# Nanobody swaps against a cyanobacterial TPR repeat-containing protein

The target was a TPR repeat-containing protein from Cyanophyceae, possibly a single domain of it.

Target sequence: MKYQTISEMENLIAAFNNCTLPRCKWHHVAHLTVALWYLSQYKEQEAISRLRQGIQQYNAAMGIKTTKDGGYHETMTLFWIQIVHHYLLAAVARNSLLEFANGLIQTYGDKNLPLKYYSRDLLMSWEARSNWIEPDLKPLDI

Starting nanobody: QVQLVESGGGLVQAGGSLRLSCAASGSSYSPFIMGWYRQAPGKQRELVAAILLSELTKYADSVKGRFTLSRDNAKNTVYLQMNSLKPEDTAVYYCNVKSADPYWGQGTQVTVSS

The target site combined hydrophobic residues (Trp37, Leu88, Leu89, Val92, Leu97, Phe100) with more polar stretches at Ser40–Glu44 and Arg94–Ser96. Numbering ran sequentially along each chain, not by an antibody scheme. Nothing was measured: every structure and outcome was computed.

## S30P/S54D

On a quick pass, S30P/S54D seemed to help predicted binding. In CDR1, Pro30 rested against target Gln41, where serine had only grazed target Ser40. In CDR2, Asp54 kept serine's hydrogen bond to target His85 and added contact with target Lys43, whose positive charge may have offset the nearby target Glu44. Neither swap was tested alone, and both entered the working design.

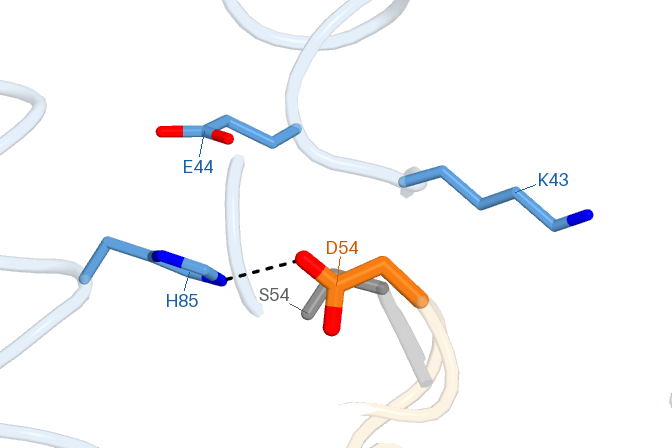
S54D beside target Lys43, Glu44 and His85, with the old side chain gray, the new one orange and target residues blue. Each close-up shows one of several predicted models, with close polar atoms joined by dashes; a bond that most other predictions lack is treated as absent in the text.

## F32L/L53R

The F32L/L53R mutant was predicted to bind far worse and was dropped. CDR1's Phe32 had reached target Ser40, Leu88, Leu97 and Phe100, but the smaller leucine lost Leu97 and Phe100. CDR2's Arg53 added hydrogen bonds to the target backbone at Leu39, Ser40 and Tyr42, which perhaps could not repay the lost aromatic packing.

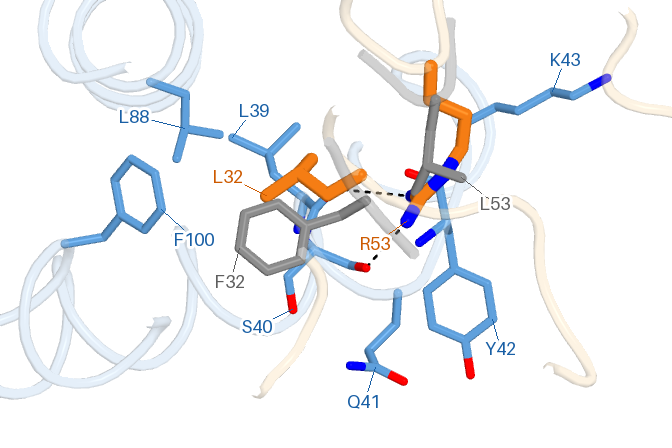
L53R and F32L with target Leu39–Lys43, Leu88 and Phe100.

## L53I/T57L

Note: L53I/T57L was expected to weaken the complex greatly, and was not kept. Binder Leu53 had lain against target Gln41 and Tyr42, whereas isoleucine, which branches nearer the backbone, only skimmed that stretch. CDR2 position 57 hardly met target Leu89 before or after, making poor fit at 53 the likelier cause.

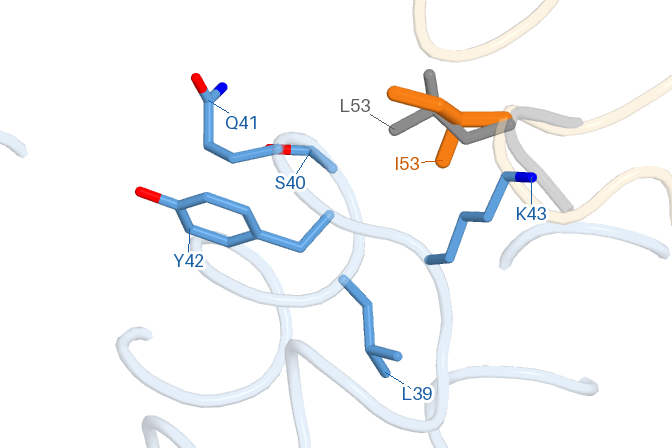
L53I beside target Leu39–Lys43.

## Y29R/K98Q

It seemed that Y29R/K98Q left predicted affinity far lower. In CDR1, Arg29 traded tyrosine's hydrogen bond to target Glu10 and packing with target Trp37 and Leu97 for contact with target Tyr42. In CDR3, Gln98 stayed against target Phe100 but bonded to the target backbone at Asn95 instead of Val92. Either rearrangement could have been costly, and both swaps were discarded.

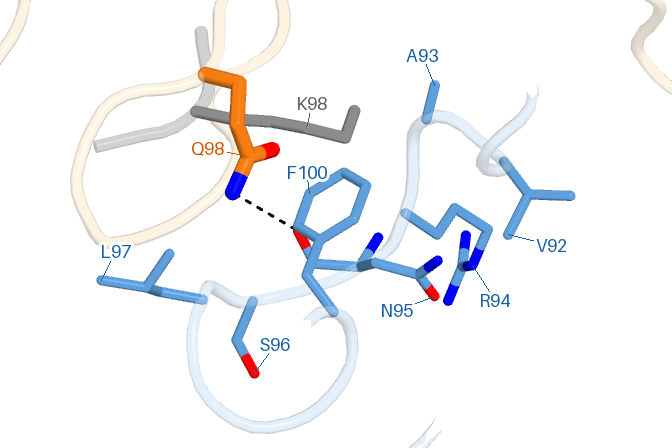
K98Q with target Val92–Leu97 and Phe100.

## A100I/D101E

When A100I/D101E was introduced, the modelled complex was tighter. CDR3's Ile100 kept alanine's backbone hydrogen bond with target Leu97 and also reached target Ile6 and Trp37, while binder position 101 remained marginal. The added hydrophobic contact plausibly helped, even though binder Tyr29 lost its bond to target Glu10. Both swaps joined the working design.

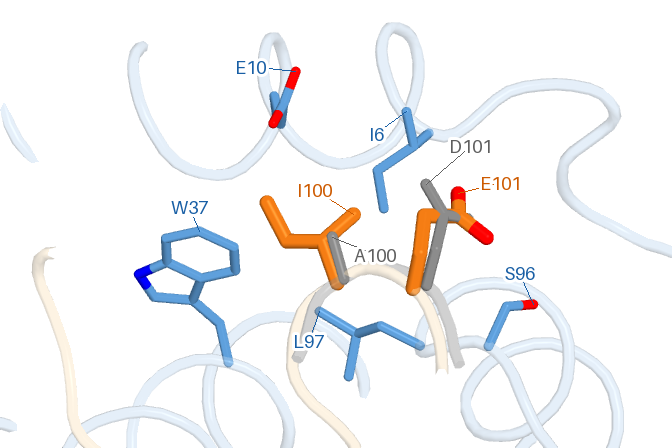
A100I and D101E with target Ile6, Trp37, Ser96 and Leu97.

## L52I/L53A

A quick look at L52I/L53A showed predicted binding badly hurt. In CDR2, Ile52 held target Leu88 and Leu89 but exchanged target His85 for Val92. Ala53 was apparently too short to replace leucine along target Gln41–Lys43. A new salt bridge from binder Asp54 to target Lys43 did not rescue the mutant, which was set aside.

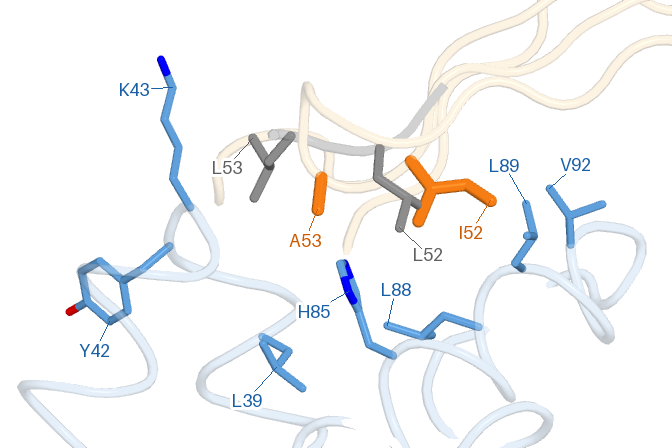
L52I and L53A with target Tyr42, Lys43, His85, Leu88, Leu89 and Val92.

## I33P/I100V

As for I33P/I100V, it was predicted to bind far worse and was rejected. Binder Ile33 had sat against target Leu88, Val92 and Phe100, and binder Ile100 against target Ile6 and Trp37. The mutant could not be placed reliably, so its contacts were unknown. Proline, lacking a backbone NH, may have distorted CDR1.

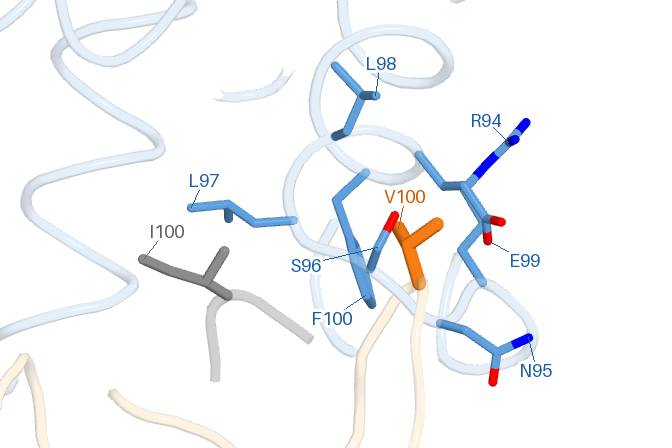
I100V, laid onto the earlier design's pose, beside target Arg94–Phe100.

## F32L/E101D

Note: F32L/E101D was expected to weaken the complex sharply, so the working design stood. Binder Leu32 retained target Ser40, Leu88 and Phe100 but again missed target Leu97. Binder Asp101 merely restored a peripheral starting residue, so suspicion fell on the missing phenylalanine ring.

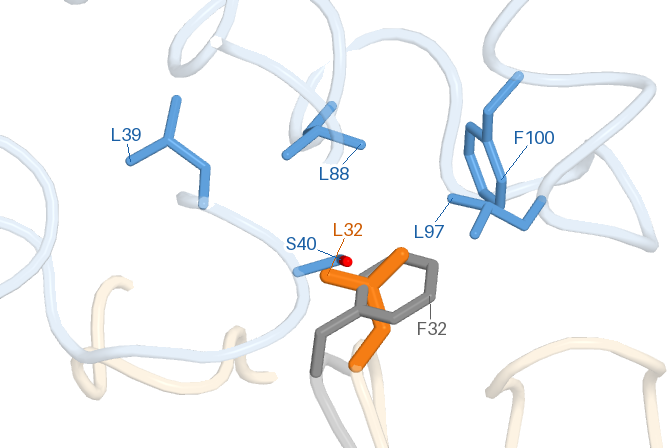
F32L with target Ser40, Leu88, Leu97 and Phe100.

## L56Y/P102T

L56Y/P102T appeared to leave predicted affinity about where it was. CDR2's Tyr56 kept leucine's contact with target His85 but lost target Leu89. CDR3's Thr102 gave up proline's contact with target Ser96 and hydrogen-bonded to the backbone of target Asn95. Gains and losses may have cancelled, and neither swap was carried forward.

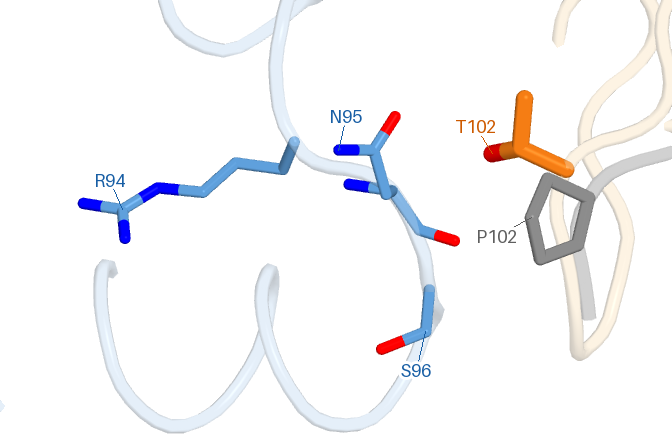
P102T beside target Arg94, Asn95 and Ser96.

## D54I/P102E

With D54I/P102E introduced, the modelled complex was much weaker. Binder Ile54 touched target Glu44 and His85 but could not make aspartate's hydrogen bonds to them, a plausible penalty at this polar patch. Binder Glu102 gained a backbone bond with target Asn95, though the effect of its charge was not separable. The pair was dropped.

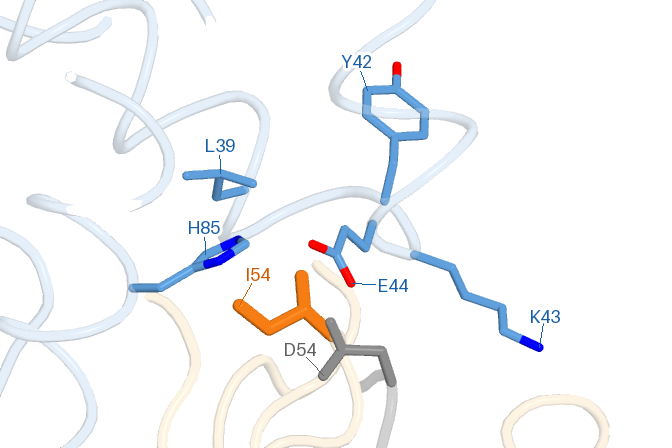
D54I with target Lys43, Glu44 and His85.

## D54E/L56Y

On a quick pass, D54E/L56Y seemed to hurt predicted binding severely and was not kept. Binder Glu54 formed a salt bridge with target Lys43 but lost the bonds to target His85 and the Glu44 backbone, suggesting that reach mattered as well as charge. Binder Tyr56 bonded to target Glu44, while binder Ile33 and Leu52 slipped off target Phe100 and Leu88, respectively.

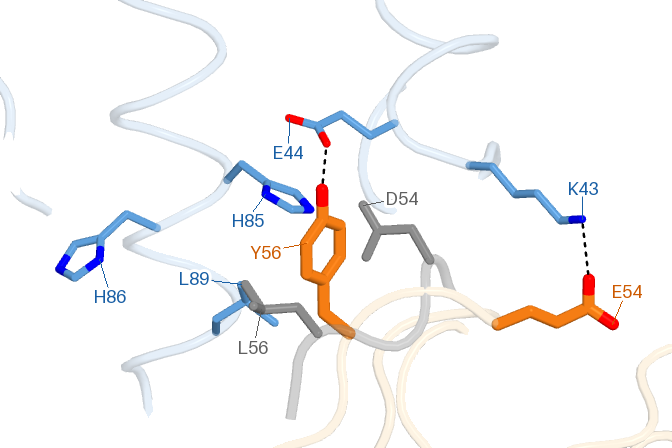
L56Y and D54E with target Lys43, Glu44, His85 and Leu89.

## L52I/P102S

The L52I/P102S mutant bound worse in the prediction and was discarded. Binder Ile52 again shifted from target His85 to Val92, and its neighbour Leu53 left target Gln41–Lys43 for Leu39 and His85. That CDR2 rearrangement may have outweighed the new backbone bond between binder Ser102 and target Asn95.

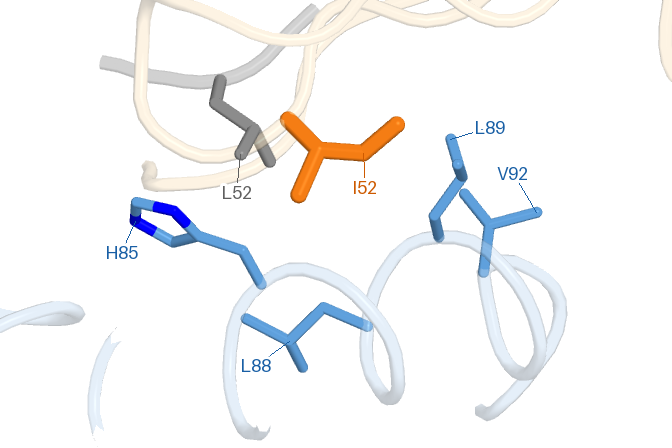
L52I with target His85, Leu88, Leu89 and Val92.

## L53N/E101H

Note: L53N/E101H was expected to weaken the complex, and the working design stayed unchanged. Binder Asn53 only brushed target Gln41–Lys43, where leucine had packed, while binder His101 was as peripheral as glutamate. This stretch of the target seemed to favor a larger nonpolar partner despite its polar groups.

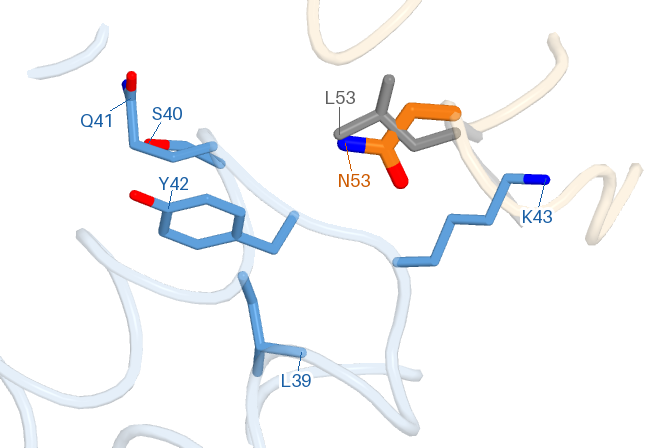
L53N beside target Leu39–Lys43.

## P31L/P102S

It seemed that P31L/P102S left predicted affinity higher. Binder Ser102 lost proline's contact with target Ser96 but paired backbone to backbone with target Asn95, probably through the NH that proline lacks. CDR1 position 31 had no stable target contact either way, so contacts could not explain any contribution from it. Both swaps entered the working design, with the credit unresolved.

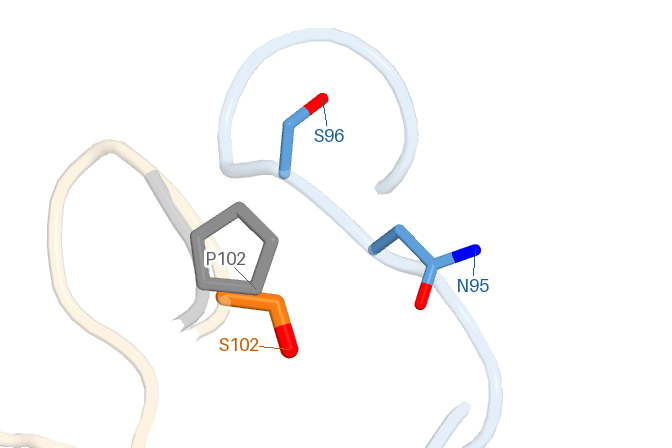
P102S beside target Asn95 and Ser96.

## F32N/I33P

When F32N/I33P went in, the predicted complex was far weaker, and the mutant was rejected. Binder Phe32 and Ile33 had together covered target Leu88, Val92, Leu97 and Phe100. No trustworthy binding geometry emerged, so lost hydrophobic packing and a proline-strained backbone remained inferences.

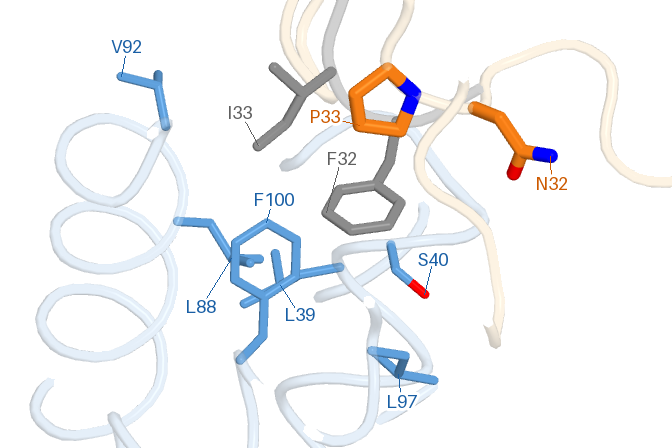
F32N and I33P with target Ser40, Leu88, Val92, Leu97 and Phe100.

## T57S/S99R

A quick look at T57S/S99R showed a large drop in predicted binding, and neither swap was kept. Before and after, binder position 57 only grazed target Leu89, and CDR3 position 99 only grazed target Leu97. These contacts did not explain the result. An indirect effect was possible, since binder Tyr29, Pro30 and Ile33 lost target Trp37, Gln41 and Leu88, respectively.

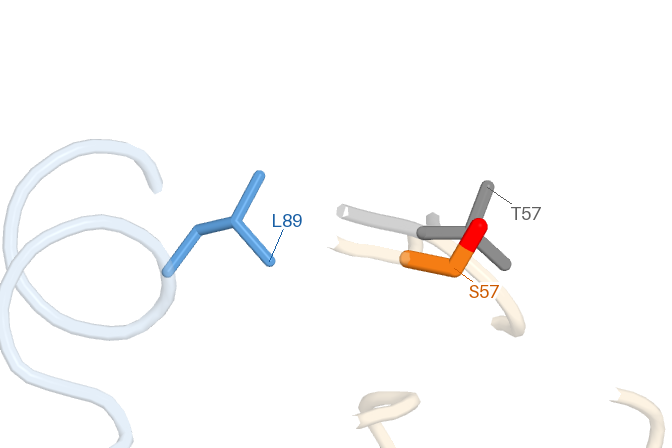
T57S beside target Leu89.

## D54N/S102K

As for D54N/S102K, it was predicted to bind far worse and was set aside. Binder Asn54 kept the bond to target His85 but lost the one to the target Glu44 backbone, along with the negative charge beside target Lys43. Binder Lys102 added a bond to target Asn95. Losing aspartate was a plausible cause, though lysine could not be cleared.

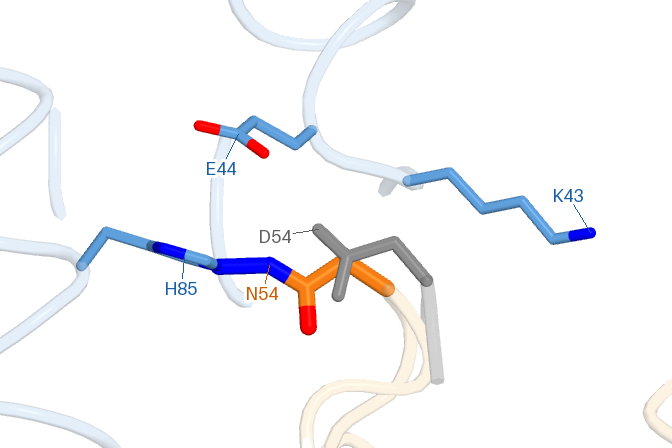
D54N with target Lys43, Glu44 and His85.

## I33L/L53M

Note: I33L/L53M was expected to leave the complex about as strong, and was not adopted. Binder Leu33 kept target Val92 but lost target Leu88 and Phe100, while binder Met53 held target Gln41 and Tyr42 without Lys43. Similar size and hydrophobicity may have preserved enough of the fit.

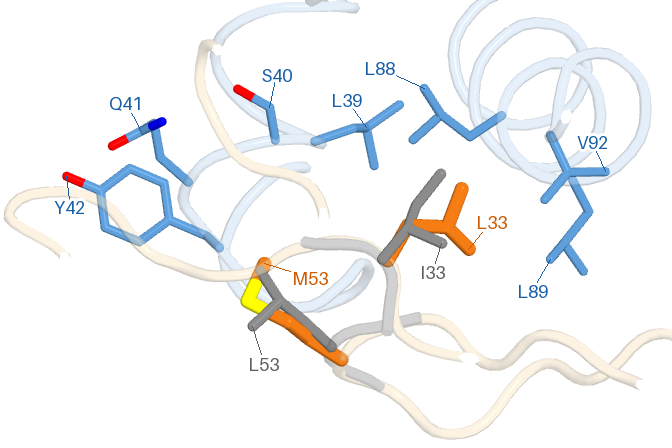
L53M and I33L with target Gln41, Tyr42, Leu88 and Val92.

## S30P/P31L/S54D/A100I/D101E/P102S

The best design overall carried these swaps. It was predicted to bind far better than the start, with a confidently modelled interface.

Final sequence: QVQLVESGGGLVQAGGSLRLSCAASGSSYPLFIMGWYRQAPGKQRELVAAILLDELTKYADSVKGRFTLSRDNAKNTVYLQMNSLKPEDTAVYYCNVKSIESYWGQGTQVTVSS

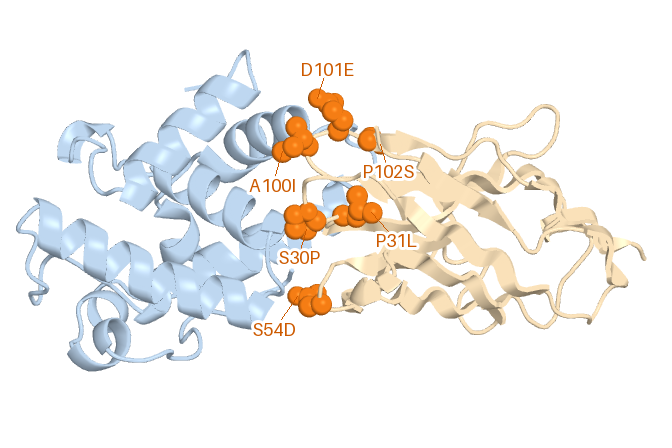
The whole final complex, with the target pale blue, the binder pale orange and side chains that differ from the start as orange spheres.

## What the target wanted from a binder

The predictions favored hydrophobic cover for target Leu88, Val92, Leu97 and Phe100, supplied by an aromatic Phe32 and an aliphatic residue at 33 on the binder. In CDR2, they favored Leu52 against target His85, Leu88 and Leu89, and leucine or methionine at 53 against target Gln41 and Tyr42. A short, acidic binder Asp54 suited target Lys43, His85 and the Glu44 backbone.

In CDR3, they favored Lys98 bonding to the target backbone at Val92, a hydrophobic Ile100 reaching target Ile6 and Trp37, and a small Ser102 pairing with the backbone of target Asn95.

They disfavored mutants with smaller residues at binder position 32, proline at 33, isoleucine at 52 or 53, short side chains at 53, or any tested replacement of Asp54. Because swaps came in pairs, these assignments remained inferences. New hydrogen bonds and salt bridges often failed to offset lost packing, and even lightly contacting positions such as binder 57 and 99 were not safe to change together.